The binder covers a surface of a bacterial MobA-like NTP transferase domain-containing protein where loops run between short stretches of strand and helix, mixing hydrophobic side chains with charges of both signs. The binder itself is a 63-residue minibinder, two helices joined by a long loop.

Target sequence: MRIGAIILAAGEGKRLNGRIKALIQIGSVTFLDKAISLLDSPEICERIVVLGYKADEVKRALTFSNVSIAINDFWKNGMTSSLKVGTSNLSKNLDGFMVMPVDLPLLKKETLIKTLETFQKDSSKIVRPRYRKIPGHPVIFPIEFVEKIIELDDNLEPNTILKRSIDRVKYFDTDQSCVKDLDTEVELDLIL

Starting binder sequence: MPLPFDPDNPAFRAWLDEFIRRVTPGWLVNENPSGDPLDDLDDDDLRVHFEEWAEELRRRARR

In silico complex, binder last:
Amino acid sequence: MRIGAIILAAGEGKRLNGRIKALIQIGSVTFLDKAISLLDSPEICERIVVLGYKADEVKRALTFSNVSIAINDFWKNGMTSSLKVGTSNLSKNLDGFMVMPVDLPLLKKETLIKTLETFQKDSSKIVRPRYRKIPGHPVIFPIEFVEKIIELDDNLEPNTILKRSIDRVKYFDTDQSCVKDLDTEVELDLIL
Amino acid sequence: MPLPFDPDNPAFRAWLDEFIRRVTPGWLVNENPSGDPLDDLDDDDLRVHFEEWAEELRRRARR
């Protein structure tokens, strides 16, 4: 099985006062480096990091050499534009692609492995973890969905593809880490 | 948050719906056929999400 991974790191992180989300650290490790290290699995044959907001600064901070960088100059158009850039950079001969946002620093290796195993059992299905009915990440798409993503209008959210293909989405239940991103942590702090 | 957990109360339900939408990771949201991620949650799931949020608030208040 051959999976290309796309790490979405192009966003501004508006609730972070201009801070670069990908470079926020837990301990001595950035969110981006943590995501890259999580994707160290034999089924993942390439790793594409999509940058946008302050791309030069993020690129200079990378410590891994086994990733490809794709720049989305239109990152202000939103997440769909970044996903298009990532999928346009996928190599040939993949069975599927994985989408991983950079802002899930608590995501467990177990969840990544289960996502890959579930896709391996039926590679015709989109695979997505969920926690008590709330869907999370990472998500694996069969490779045929590359064309559907590239054809999306940037004004439509990526979940448009999932809504149109809901009978092809396979969920598995897992812990909260698949839905707990940085925006959630910041938002909870603001409530306090 | 002044409301007790009461999923049959329309005001509590509306508040909980808005809260969960704000804390759910955003970029692949609303994939549910109804367009509302809470439509698939039963009262037990809602209670667990609510109690986890309430515990997080208590933890932050102790700092």

All structures and outcomes are computed, not measured, with each effect coming from a comparison of how predicted interfaces score. Each round alters the baseline, the best design so far. Substitutions are always in the binder, and the residues they contact are the target's.

Round 1 makes L41F in the long loop. The starting design has no reliable placement on the target, so Leu41 has no contacts to assign. Predicted affinity increases, and the variant becomes the baseline. Phe41 lies against Lys133 and Ile134, where its broad ring probably covers more nonpolar surface than leucine can.

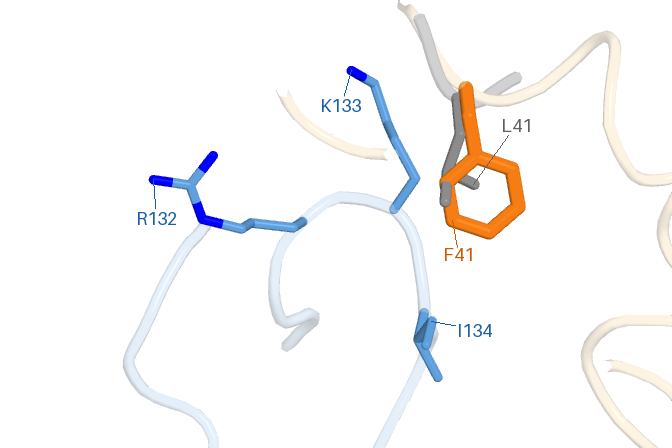
L41F beside target Arg132, Lys133 and Ile134, with the old side chain in gray, the new one in orange and target residues in blue. In every panel, a dashed line is a polar contact in that particular model; only those that persist from model to model count as bonds in the text.

Round 2 pairs V48K and A61R in the second helix, where Val48 rests on Arg132 and Ala61 grazes Leu192. The pair is predicted to bind far more weakly and is dropped. No dependable binding mode remains. A lysine beside Arg132 may be repelled, though the two effects cannot be separated.

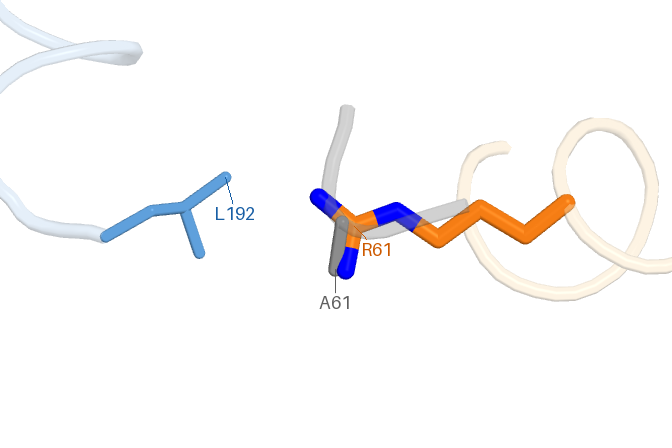
A61R near target Leu192.

Round 3 combines R22S, E31L and H49F. Arg22, in the first helix, brushes Glu187, and Glu31, in the loop, hydrogen-bonds to Tyr171. His49, in the second helix, sits against Tyr131, Arg132 and Ile134 and hydrogen-bonds to the Arg132 backbone. Predicted affinity is much lower, so the baseline stands. The placement becomes uncertain, plausibly because leucine and phenylalanine side chains cannot make those hydrogen bonds.

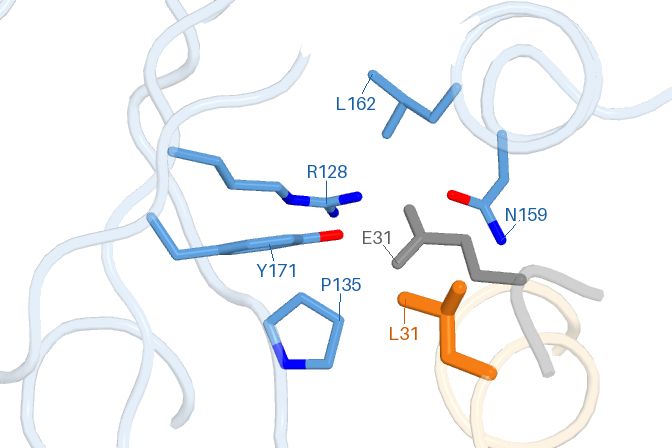
E31L among target Arg128, Asn159, Leu162 and Tyr171.

Round 4 tries F19W, V48L and E52Q. Phe19, in the first helix, has no lasting partner, Val48 touches Arg132, and Glu52 lies against Tyr131 and hydrogen-bonds to it. This variant comes out behind in the prediction and is set aside. It has no settled position, and either the added bulk or the lost charge could be responsible.

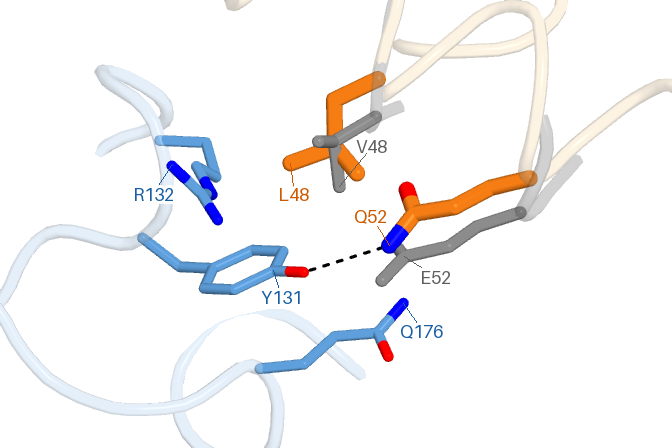
E52Q and V48L with target Tyr131, Arg132 and Gln176.

Round 5 makes F19K alone, again replacing the unengaged Phe19. The design is superior by the score and is carried forward. The binder shifts, bringing its Lys19 and Ile20 against Ile134 and its Glu18 into a salt bridge with Arg15. Binder Glu31 loses its bond to Tyr171, while Glu56 moves away from the like-charged Glu185. The benefit may come from this repositioning as much as from the lysine's own contact.

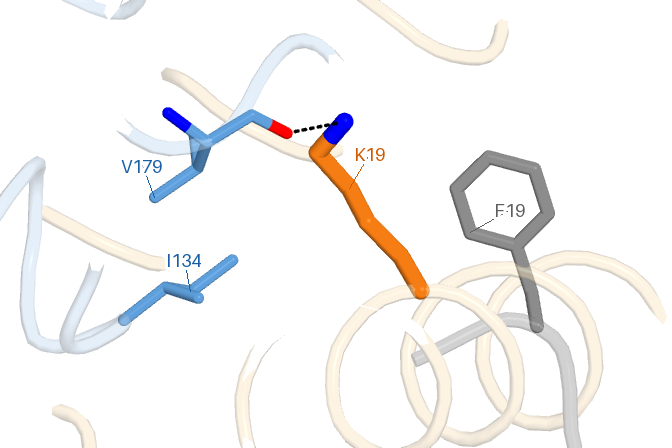
F19K with target Ile134 and Val179.

Round 6 couples R22G with H49F. Arg22 now forms salt bridges with Asp181 and Glu187 and touches Asp183, though it is also close to the positive Arg15. His49 retains its earlier contacts. Predicted affinity decreases sharply, and neither substitution is kept. The complex is no longer well defined, perhaps because both the salt bridges and the histidine's hydrogen bond are removed. Glycine may also loosen the helix.

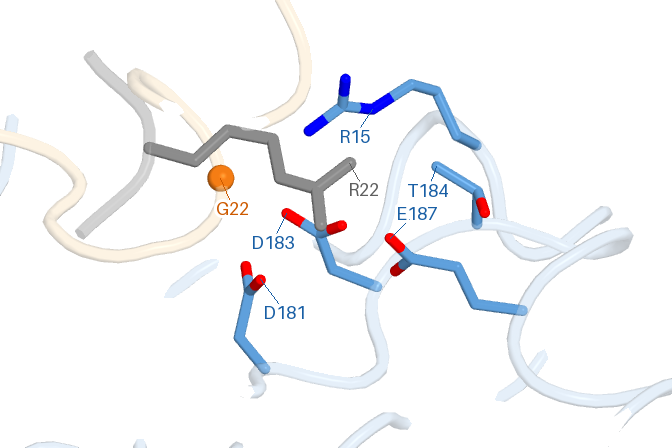
R22G facing target Arg15, Asp181, Asp183 and Glu187.

Round 7 brings V23L, H49Y and E52Y. Val23, in the first helix, fits against Val179 and Asp181, while His49 and Glu52 both meet Tyr131. The result is far inferior by the score and is discarded. No trustworthy placement emerges. Two new aromatic rings might crowd Tyr131, but no single substitution can be blamed.

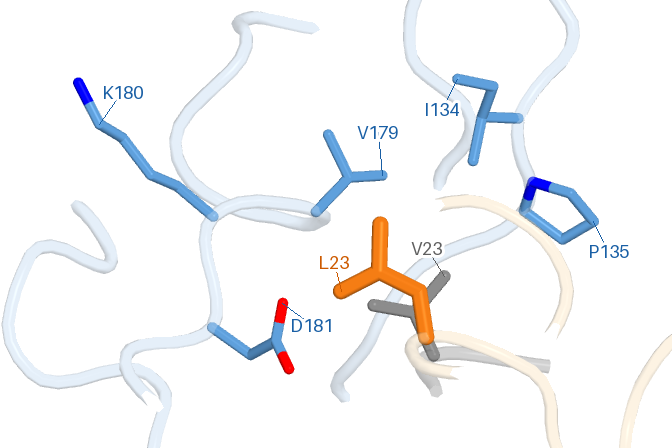
V23L near target Pro135, Val179 and Asp181.

Round 8 introduces N30E, D44E and E52D. Asn30, in the loop, skims Lys163. In the second helix, Asp44 only just reaches Arg132, and Glu52 hydrogen-bonds to Tyr131. Predicted affinity is higher, and all three enter the baseline. Glu44 makes a salt bridge with Arg132, Asp52 hydrogen-bonds to both Tyr131 and Gln176, and Glu30 has no regular partner. Binder Asp42 loses its salt bridge to Lys133. A longer acid at 44 and a shorter one at 52 seem to match the distances better, although neither is tested alone.

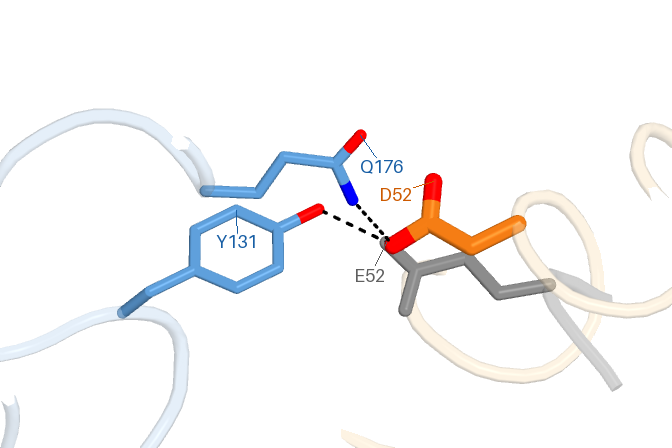
E52D with target Tyr131 and Gln176.

Round 9 joins R22S and F41Y. Arg22 bridges to Asp181 and Glu187, and Phe41 covers Lys133 and Ile134. The variant falls far behind in the prediction, leaving the baseline in place. Its position on the target is unresolved. Serine cannot replace the salt bridges, and the tyrosine hydroxyl may be an additional burden.

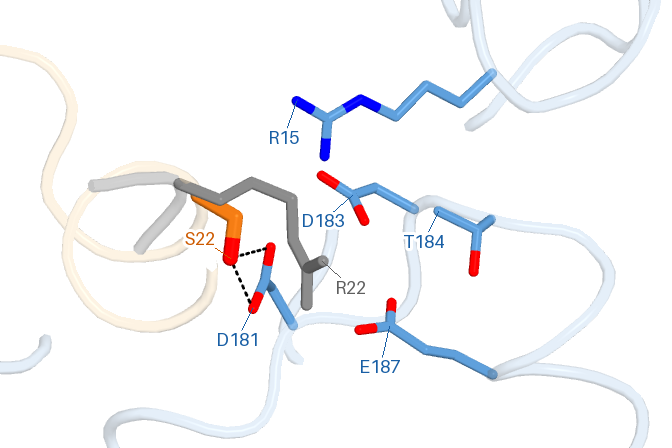
R22S opposite target Arg15, Asp181, Asp183 and Glu187.

Round 10 makes E56L in the second helix, where Glu56 has only glancing contact with Lys180. Predicted affinity is about the same, and the substitution is not adopted. Leu56 reaches Leu190, but binder Arg60 leaves that residue and the loop loses contacts with His137 and Ile166. The gains and losses may cancel.

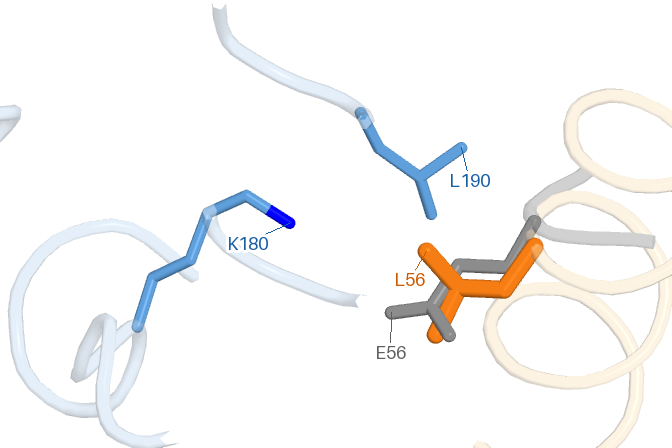
E56L with target Lys180 and Leu190.

Round 11 tests G26M in the loop. The backbone of Gly26 hydrogen-bonds to Glu157 and to the Asn159 backbone. The variant is level by the score, so glycine stays. Met26 settles against Met79, His137 and Pro158, while binder Val23 parts from Val179. New hydrophobic contact appears to be offset by losses nearby.

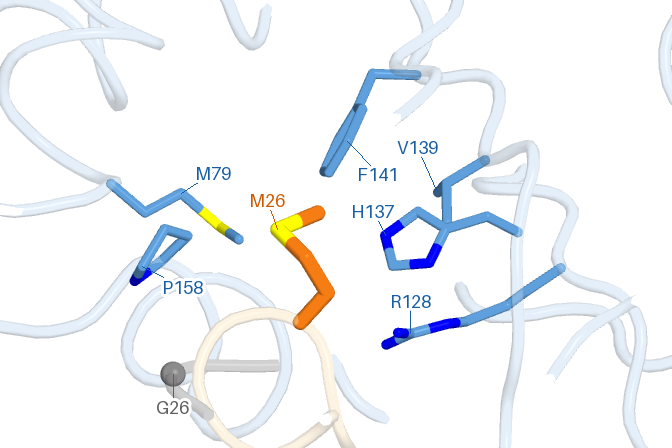
G26M among target Met79, His137, Phe141 and Pro158.

Round 12 combines D17R and R59K. Asp17, in the first helix, has no persistent contact, and Arg59, in the second, lightly touches Leu190. The design is predicted to bind more tightly and becomes the baseline. Neither position gains a partner, though binder Lys19 now meets Val179, Pro25 meets Glu157 and Trp27 meets Pro135. The substituted residues' own contacts do not explain the gain.

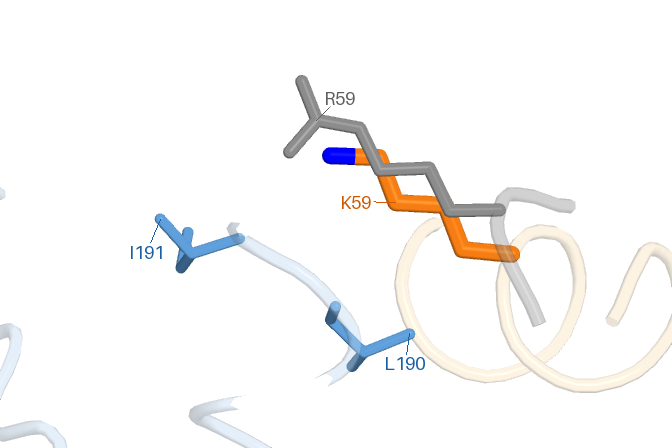
R59K beside target Leu190 and Ile191.

Round 13 applies E56L to this baseline, in which Glu56 lies near the like-charged Glu187. Predicted affinity is far lower, and the variant is dropped. Leu56 contacts Val186 and Leu190, but the binder shifts, and its Arg22 loses the salt bridge to Asp181 while its Lys19 leaves Val179. Here the new hydrophobic contact seems to come at the expense of the first helix's hold.

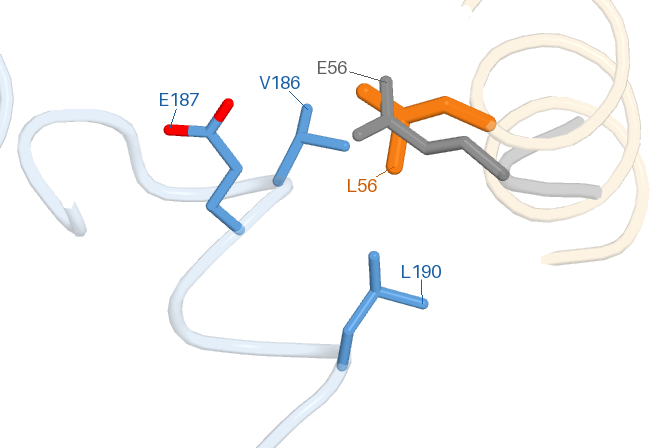
E56L with target Val186, Glu187 and Leu190.

Round 14 makes R22Y, replacing the arginine that pairs with Asp181 and Glu187. The design is predicted to bind much more weakly, and Arg22 is retained. Tyr22 touches Arg15, Asp181 and Asp183 and hydrogen-bonds to the target's Lys21, Asp103 and Asp183. Binder Lys19 gains a salt bridge to Asp181, while Asp42 loses one to Lys133. Neutral hydrogen bonds are apparently a poor replacement for a positive charge in this acidic cluster.

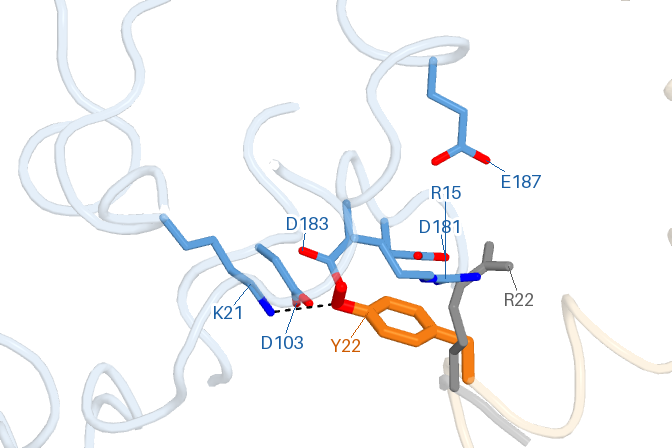
R22Y among target Arg15, Lys21, Asp103, Asp181, Asp183 and Glu187.

Round 15 tries D45Y in the second helix, where Asp45 forms salt bridges with both Arg132 and Lys133. Predicted affinity decreases steeply, so the aspartate stays. The binder can no longer be placed with assurance, probably because a bulky neutral ring cannot balance the two positive charges.

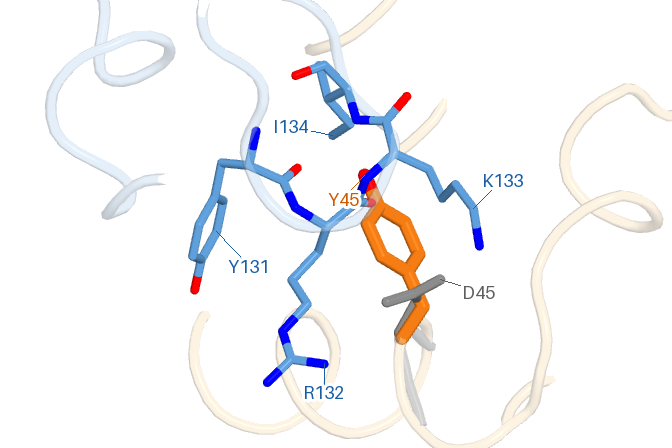
D45Y near target Tyr131, Arg132, Lys133 and Ile134.

Round 16 makes V23I at the valine that meets Val179 and Asp181. The prediction shows essentially no difference, and the baseline holds. Ile23 keeps the same partners, suggesting that an extra methyl group fits but adds little.

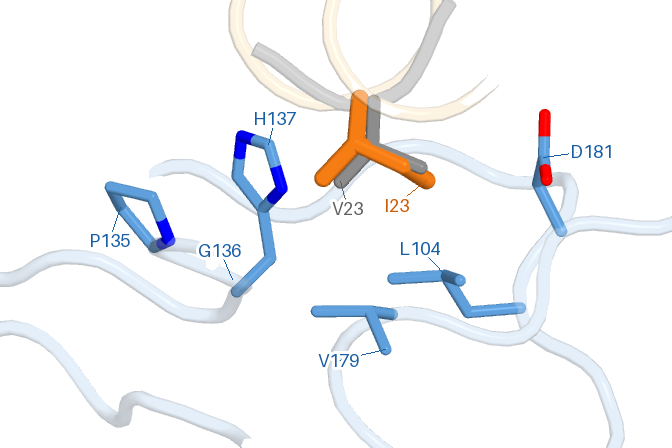
V23I with target Pro135, His137, Val179 and Asp181.

Round 17 pairs P25S with E56L. Pro25, in the loop, leans on Glu157, and Glu56 is near Glu187. The pair comes out ahead in the prediction and is carried forward. Ser25 contacts Met79 and Leu56 contacts Leu190. Binder Trp27 trades Pro135 and Asn159 for Met79, Phe141 and Pro158. Since E56L alone does poorly on the same baseline, Ser25 makes the difference in this pairing, perhaps by freeing the loop to seat the tryptophan. P25S is not tested by itself.

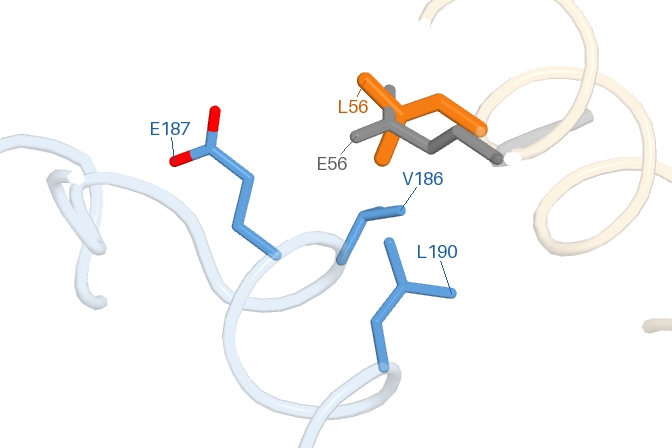
E56L alongside target Val186, Glu187 and Leu190.

Round 18 combines P2L and K59R. Pro2, near the N terminus, has no stable contact, and Lys59 lies against Asp189 and Leu190. Predicted affinity hardly changes, and neither is adopted. Leu2 finds no partner and Arg59 touches only Leu190, while binder Leu28 gains Leu162. These small adjustments appear to matter little.

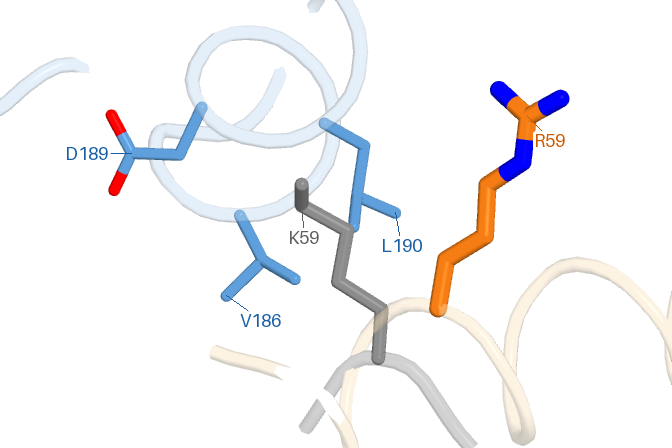
K59R near target Val186, Asp189 and Leu190.

The best design overall is the one from round 17, carrying D17R, F19K, P25S, N30E, L41F, D44E, E52D, E56L and R59K. Its predicted affinity is far higher than that of the start, and its interface is modelled with confidence.

Final binder sequence: MPLPFDPDNPAFRAWLREKIRRVTSGWLVEENPSGDPLDDFDDEDLRVHFEDWAELLRKRARR

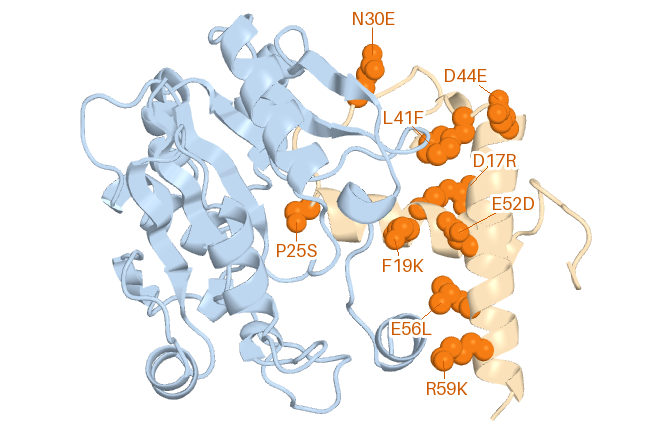
The final complex, with the target in pale blue, the binder in pale orange and side chains that differ from the start as orange spheres.

The predictions favor a binder that matches two oppositely charged patches on this target. Arginine at binder position 22, supported by lysine at 19, answers the acidic cluster of Asp181, Asp183 and Glu187. Aspartate at 45 and glutamate at 44 answer the basic pair Arg132 and Lys133. Nearby, the favored design has phenylalanine at 41 over Lys133 and Ile134, valine at 48, histidine at 49 bonding to the Arg132 backbone, and a short acid at 52 reaching Gln176.

Hydrophobic contact completes the modelled interface. Valine or isoleucine serves at binder position 23, while Trp27 and Leu28 fill the target's patch around Met79, Ile126 and Phe141. Leucine at 56 is favored only together with serine at 25. The predictions argue most clearly against tyrosine in place of the charges at 22 and 45. Every variant that replaces His49 or Val48 also fares worse, though always alongside other substitutions. Extra hydrophobic contact is best avoided when it displaces an established salt bridge.